# Substitutions in a minibinder against Cupriavidus hemerythrin

The starting design was a 90-residue helical minibinder, modelled with its second and third helices lying against a mostly helical surface of hemerythrin from Cupriavidus. All structures and outcomes here were computed, and none was tested by experiment.

Target sequence: MDHGVQTAPTRRRDNGRAMLPNTTTIPSFDSPIELLIACHDKIRRFASLCGRLAEHTARHGADDQARTAAAGIVRYFTVAAPLHHDDEEQDLFPALRALGDEALTSAMRALEHDHDALDALWDQARPWLEAVQQGSAGAAPQALAQFAAAYLRHVEREEHEIFPFAIRLPESTLQAIGQRMAQRRGG

Starting binder: MTIRQKALKLFRSVLKRLTKAVKKAKKQRKAAKKAGGAAGKAEAKKLQRKIRYLNTHRRFILRFITIAKFKSDAEVQGVYNKAKAAYPPQ

Predicted complex (target, then binder):
């Protein structure tokens, strides 16, 4: 998958030459929607990896490849995914809520409840992944497959039901959201 | 019209408008690059970001077109209602 090879968003795109990003106030009109979709693509890749890890451990146990995959999955869903939810809940959704569309507001509330449901599934799946990291491979819990499938449906709904409404936001609002997303990550 | 026909008409209209905006932004970026200097480079970067943003919305619309062609009438009604609210016909 080409997208995963190019996952260093803090690097310059093609012509990164002598210019490094600094922390000064270069207006980031890099659309926060593009950044959120990039996060969704990583979620899709790690969700796919959950399924492949379950198949791999059933055949090969918790070998070095399995341990590496499990560590990546645990790191992603404990560190990066919460930041992604914060981007939505603290910045994007409040801005979209201000548009005053009742159906959109209801959809966002349902998606916020999804975040809680995903946390519960993660809590059920995480111990197995941590056991794989330590070289132990029992049968993968159903919660792992349930978590992966639920996350895939969740990001798909956001892209269909929520993200198109960003076209209605002023450019200055989008810039502010992007800046806060960068700050949340130390930028 | 059927819901499918209504949805395709809306989505194709939105896609056409976004595509026209991308073409305009590309033309402006080419002019900014030709003008050169620090100001020309800064304007070209701004326009490249705008092009990527517009293309992201074109991808949303293309996905909606796929739904309108291949999914049930109920699914098409749902996507039509959401897209109509986000991308009004005019």
């Amino acid at each position: 998958m080409d997208h995963g090879v190019q996952t260093a968003p803090t690097r310059r795109r093609d012509n990164g030459r002598a210019m490094l990003p600094n922390t000064t106030t270069i207006p980031s009109f890099d659309s926060p929607i593009e950044l959120l979709i990039a996060c969704h693509d990583k979620i899709r890749r790690f969700a796919s990896l959950c399924g492949r890890l379950a198949e791999h451990t059933a055949r090969h146990g918790a070998d070095d490849q399995a341990r590496t995959a499990a560590a990546g999955i645990v790191r992603y869903f404990t560190v990066a995914a919460p930041l992604h939810h914060d981007d939505e809940e603290q910045d994007l959704f409040p801005a979209l809520r201000a548009l005053g569309d009742e159906a959109l507001t209801s959809a966002m509330r349902a998606l916020e409840h999804d975040h809680d449901a995903l946390d519960a599934l993660w809590d059920q799946a995480r111990p197995w992944l941590e056991a794989v990291q330590q070289g132990s491979a029992g049968a993968a819990p159903q919660a792992l497959a349930q978590f992966a499938a639920a996350y895939l449906r969740h990001v798909e709904r956001e892209e269909h039901e929520i993200f198109p409404f960003a076209i209605r936001l002023p450019e200055s609002t989008l810039q502010a959201i992007g800046q806060r997303m960068a700050q949340r990550r130390g930028g | 019209m059927t819901i499918r026909q209504k949805a395709l008409k809306l989505f194709r209209s939105v896609l056409k408008r976004l595509t026209k905006a991308v073409k305009k932004a590309k033309k402006q970026r080419k002019a900014a690059k030709k003008a050169g200097g620090a100001a020309g480079k800064a304007e070209a970067k701004k326009l490249q970001r705008k092009i990527r943003y517009l293309n992201t919305h074109r991808r949303f619309i293309l996905r909606f077109i796929t739904i309108a062609k291949f999914k049930s009438d109920a699914e098409v009604q749902g996507v039509y209602n959401k897209a109509k609210a986000a991308y009004p016909p005019q």

The binder's helix 2 ran from target D30 and E34, past I37 and P164, to E159 and H160. Helix 3 and the loop after it met the target between E161 and R168. Each mutant was made from, and compared with, the best design so far, which we call the reference.

1. T56L and F60I came together in helix 2. Binder T56 had grazed target I33, E34 and I37, while F60 had rested against target I33, I37, F163 and P164. With both substitutions, the complex was predicted to form far less readily. The mutant could not be placed reliably, so there were no new contacts to read, and neither change could be blamed alone.

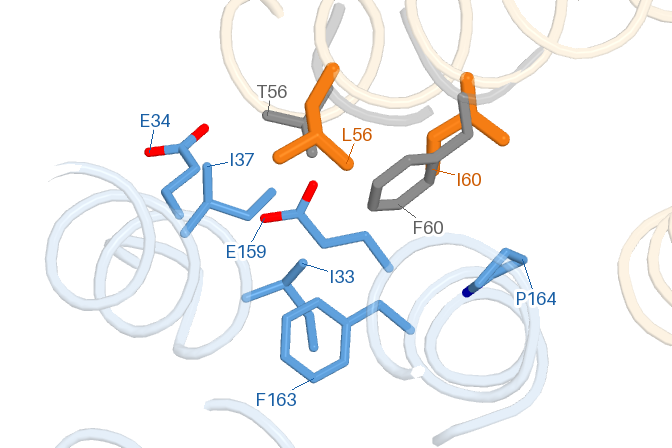
T56L and F60I laid onto the earlier pose near target I33, I37, F163 and P164, with old side chains gray, new ones orange and target residues blue. Dashes in these pictures mark polar contacts in a single prediction; the text counts only contacts that most of the models share.

2. R52K replaced a helix 2 arginine that had lain against target E34 in a salt bridge. The predicted verdict on binding: improved, and this became the reference. The lysine still touched E34 but without the bridge, while binder Y53 gained contact with target I33 and binder R63 neared the like-charged target R44. These contacts did not clearly explain the gain.

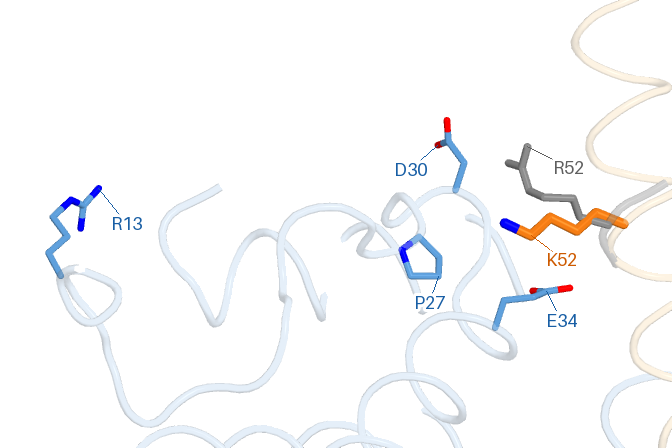
R52K with target D30 and E34.

3. R49L and H57F both altered helix 2, where R49 had brushed target D30 and S31, and H57 had sat against target P164 and I167. Judged against the reference, this mutant's predicted hold was far looser. No dependable binding arrangement emerged. Lost charge or a bulkier, nonpolar ring could have been responsible, but the two were not separated.

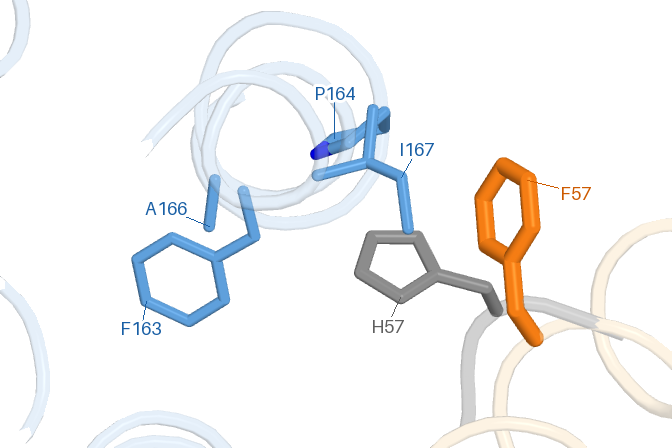
H57F laid onto the earlier pose near target P164 and I167.

4. R63N removed a helix 2 arginine that had bridged to target E159 and leaned on H160, close to target R44. Owing to this substitution, the modelled complex weakened greatly. The asparagine only skimmed H160, the binder shifted, and its Y53 lost contacts with target I33 and the I167 backbone. A short, neutral side chain probably could not replace the charge pairing with E159.

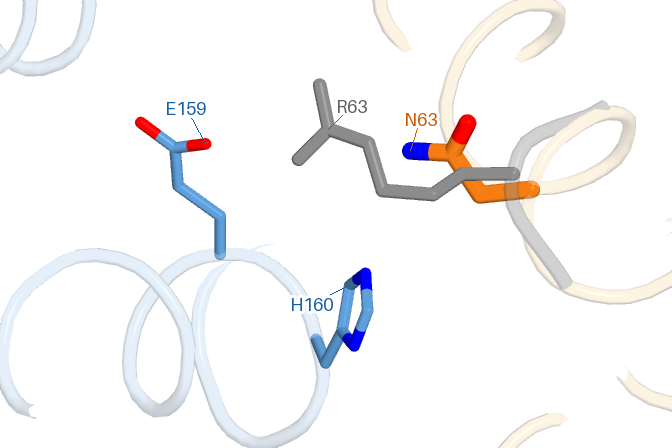
R63N with target E159 and H160.

5. F60I alone exchanged the ring that had met target I33, I37, F163 and P164. Upon this change, the complex was predicted to form less readily. The isoleucine kept I37 and F163 but lost the others, and hydrogen bonds to target E34 and R168 disappeared elsewhere. Despite new contacts with target E171, the smaller, branched side chain seemed a poorer cover for this broad hydrophobic patch.

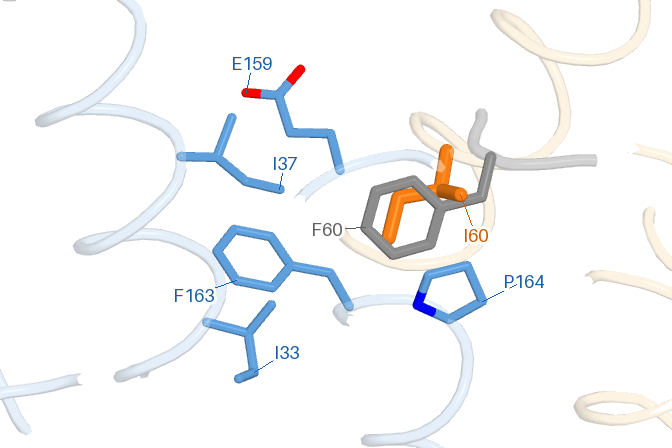
F60I with target I33, I37, F163 and P164.

6. Y53L was paired with R63K in helix 2. Binder Y53 had touched target I33, I167 and L174 and hydrogen-bonded to the backbone of A166 and I167; binder R63 had engaged target E159 and H160. Predicted binding improved, and both substitutions were carried forward. The leucine kept I33 and made a backbone hydrogen bond to target E34, while the lysine preserved the E159 bridge. Binder K46 and R49 also reached target E171, with R49 forming a salt bridge and touching target Q175. Those additions may have helped, though neither substitution could claim the credit alone.

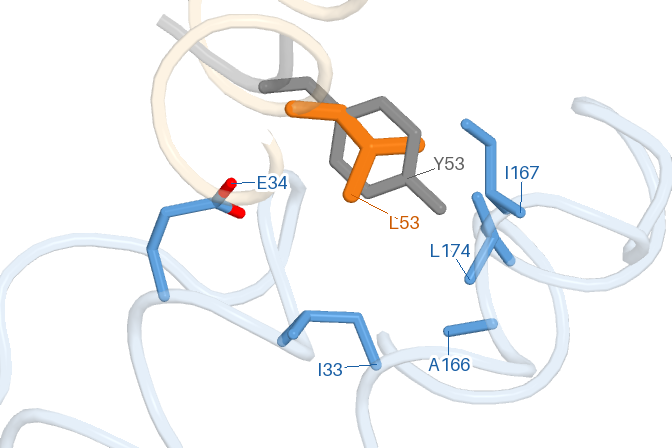
Y53L with target I33, E34, A166, I167 and L174.

7. K52R restored arginine where the lysine now made only glancing contact with target S31 and E34. The predicted hold was neither firmer nor looser than that of the reference, so lysine stayed. The arginine hydrogen-bonded to S31 and bridged to E34, but binder L53 and T56 lost their hydrogen bonds to E34, perhaps an even trade in this background.

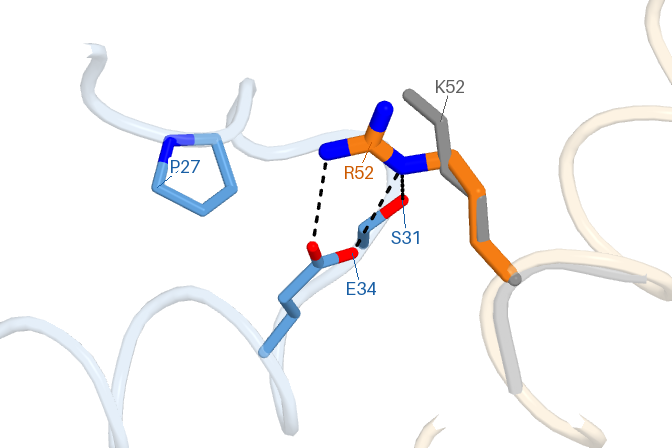
K52R with target P27, S31 and E34.

8. L8I and Y87F changed a helix 1 residue with no lasting target contact and a loop tyrosine that had lain against target P164 and I167. With this pair, the modelled complex weakened sharply, and the binder found no reliable placement. Losing the tyrosine hydroxyl may have mattered, but so might disturbing the binder's own fold at position 8.

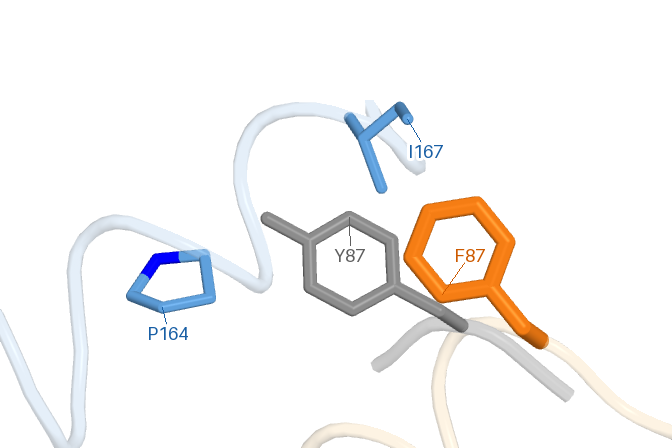
Y87F laid onto the earlier pose beside target P164 and I167.

9. A85G removed a helix 3 methyl group that had touched target F165. The complex was expected to form about as readily, and the reference stood. The glycine's backbone hydrogen-bonded to target R168, and binder K82 gained a salt bridge with target E161, possibly offsetting the lost contact.

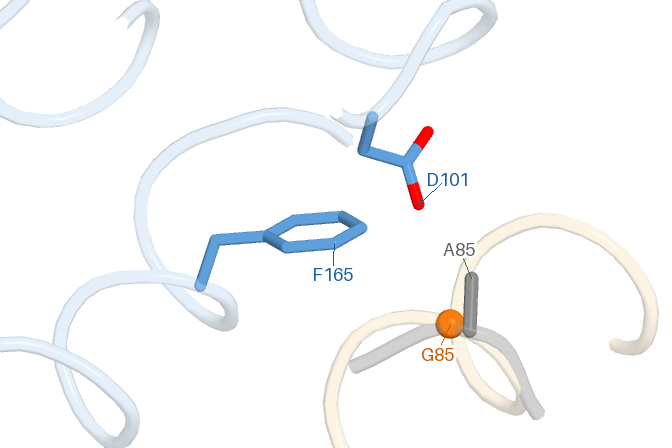
A85G with target D101 and F165.

10. A86L enlarged the neighboring alanine, which had nestled against target P164 and F165. The computed verdict on binding: much worse. The leucine kept both partners and also reached target I167 and R168, yet binder H57, F64 and A85 lost contacts with the target's I167 backbone, P164 and F165, respectively. Although other contacts appeared, the added bulk probably kept these binder residues from seating properly.

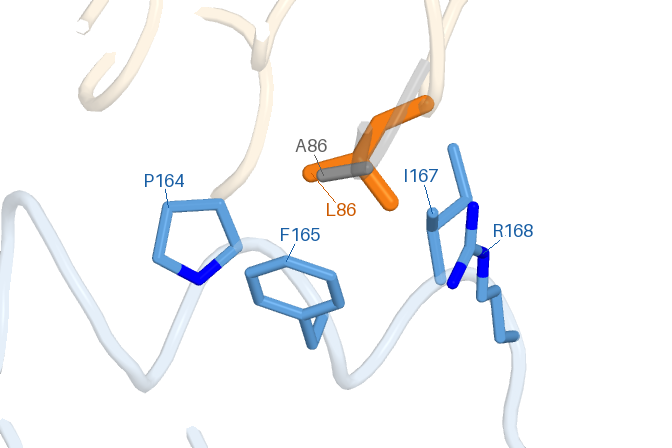
A86L with target P164, F165, I167 and R168.

11. K82T shortened a helix 3 side chain that had rested on target E161. Compared with the reference, this mutant's predicted hold was firmer, and it became the new reference. The threonine kept E161, added target P164 and hydrogen-bonded to the backbone of target H160, which binder I67 now also touched. A compact side chain bearing a hydroxyl apparently suited this close approach to the target's main chain.

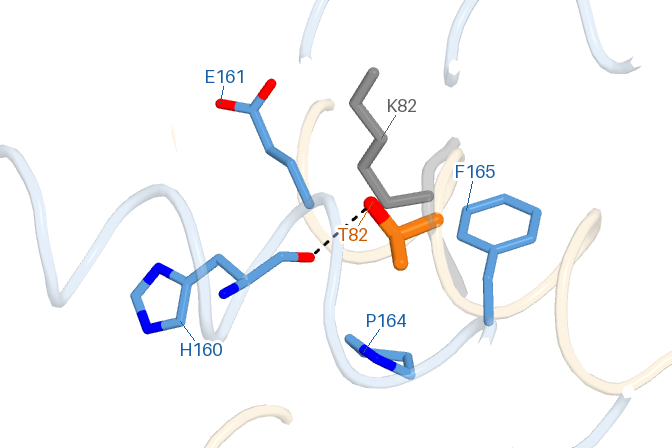
K82T with target H160, E161 and P164, the old binder laid onto the new pose.

12. A86F put a ring in place of the alanine facing target P164 and F165. As a result, the modelled complex weakened greatly. The phenylalanine touched the same residues, but binder F64 and T82 both lost target P164, and T82 lost its hydrogen bond. As with leucine, the likely problem was lack of room.

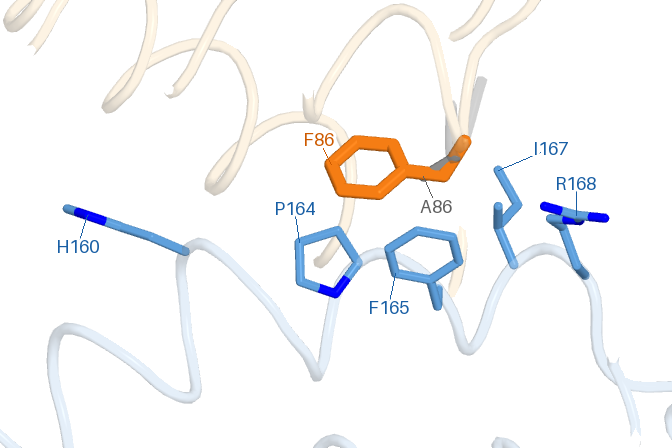
A86F with target H160, P164 and F165.

13. L62Y changed a helix 2 residue that had no persistent contact with the target. Upon this substitution, the complex was predicted to form about as readily, and leucine was retained. The tyrosine found no steady partner either, presumably because the position lay outside the interface.

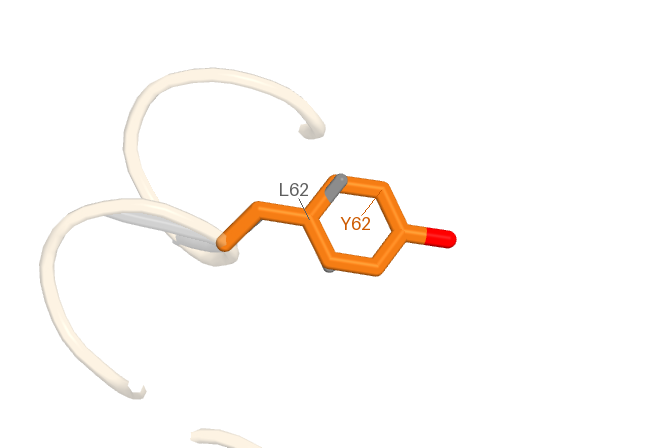
L62Y, the old binder laid onto the new pose, with no target residue near enough to draw.

14. F64Q replaced a helix 2 ring that had covered target H160 and P164. Predicted binding worsened. The glutamine scarcely reached either residue, and binder T82 lost its hydrogen bond to the H160 backbone. A flexible amide likely made a poorer partner for these two target rings.

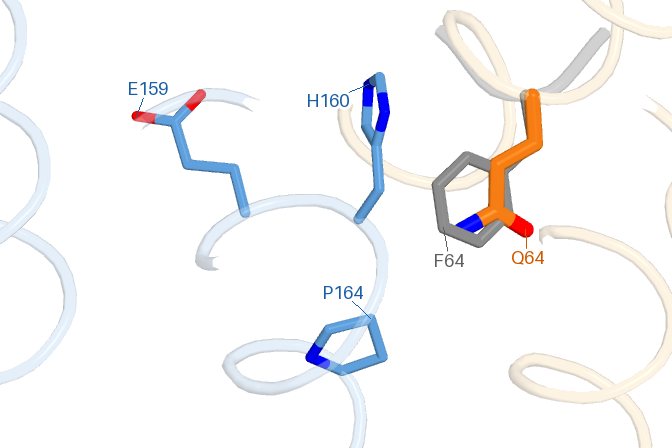
F64Q with target E159, H160 and P164.

15. T56L, this time alone, replaced a threonine that had hydrogen-bonded to target E34. Against the reference, the predicted hold was about unchanged, so threonine stayed. The leucine met target I33 while binder L53 lost it, suggesting that contacts were merely redistributed.

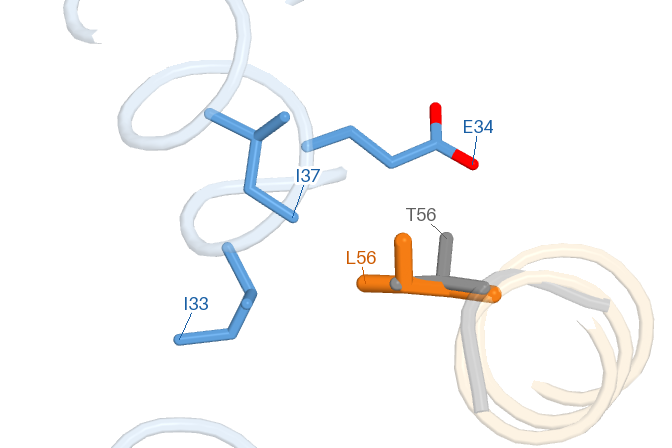
T56L with target I33, E34 and I37.

16. F60I and F64N replaced two helix 2 rings, the first lying against target I37, F163 and P164, the second against H160 and P164. Owing to the pair, the modelled complex weakened. The isoleucine kept only F163, the asparagine just brushed H160, and binder T56 and T82 lost their hydrogen bonds. The loss fitted the single substitutions at these positions, though each one's share was unknown.

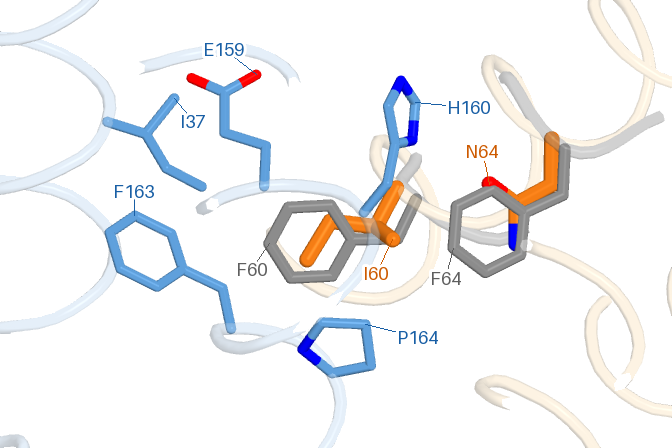
F60I and F64N with target I37, H160, F163 and P164.

The best design overall was mutant 11, which carried R52K, Y53L, R63K and K82T. It had a confidently modelled interface and was predicted to bind far better than the start.

Final binder: MTIRQKALKLFRSVLKRLTKAVKKAKKQRKAAKKAGGAAGKAEAKKLQRKIKLLNTHRRFILKFITIAKFKSDAEVQGVYNTAKAAYPPQ

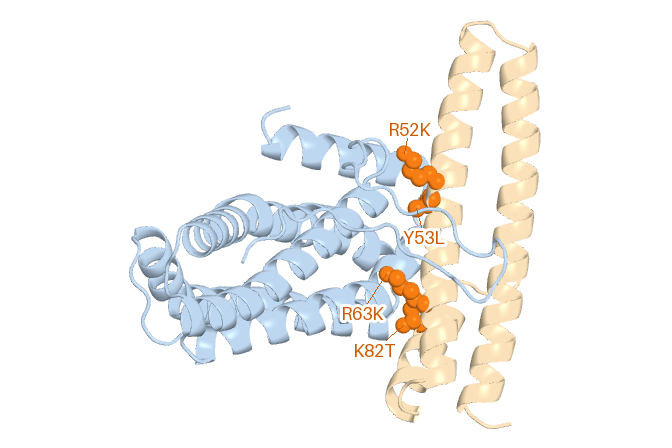
The whole final complex, with the target pale blue, the binder pale orange and side chains that differ from the start as orange spheres.

So what did this target want from a binder? The predictions favored close nonpolar contact around target P164, with aromatic rings at binder positions 60 and 64 and a small alanine at 86. Beside that patch, they favored threonine at binder 82, bonding to the target's H160 backbone, and a long, positive side chain at binder 63, pairing with target E159. Leucine at binder 53 was favored together with lysine at 63. Lysine at binder 52 was preferred at first, though arginine later matched it.

Binder positions 56, 62 and 85 each tolerated the single substitution tried. Binder R49, H57 and Y87 also lined the interface and seemed prudent to keep, although they were changed only in paired substitutions. Above all, the predictions argued against bulk at binder 86, a short neutral residue at 63, and smaller or polar replacements for the rings at 60 and 64.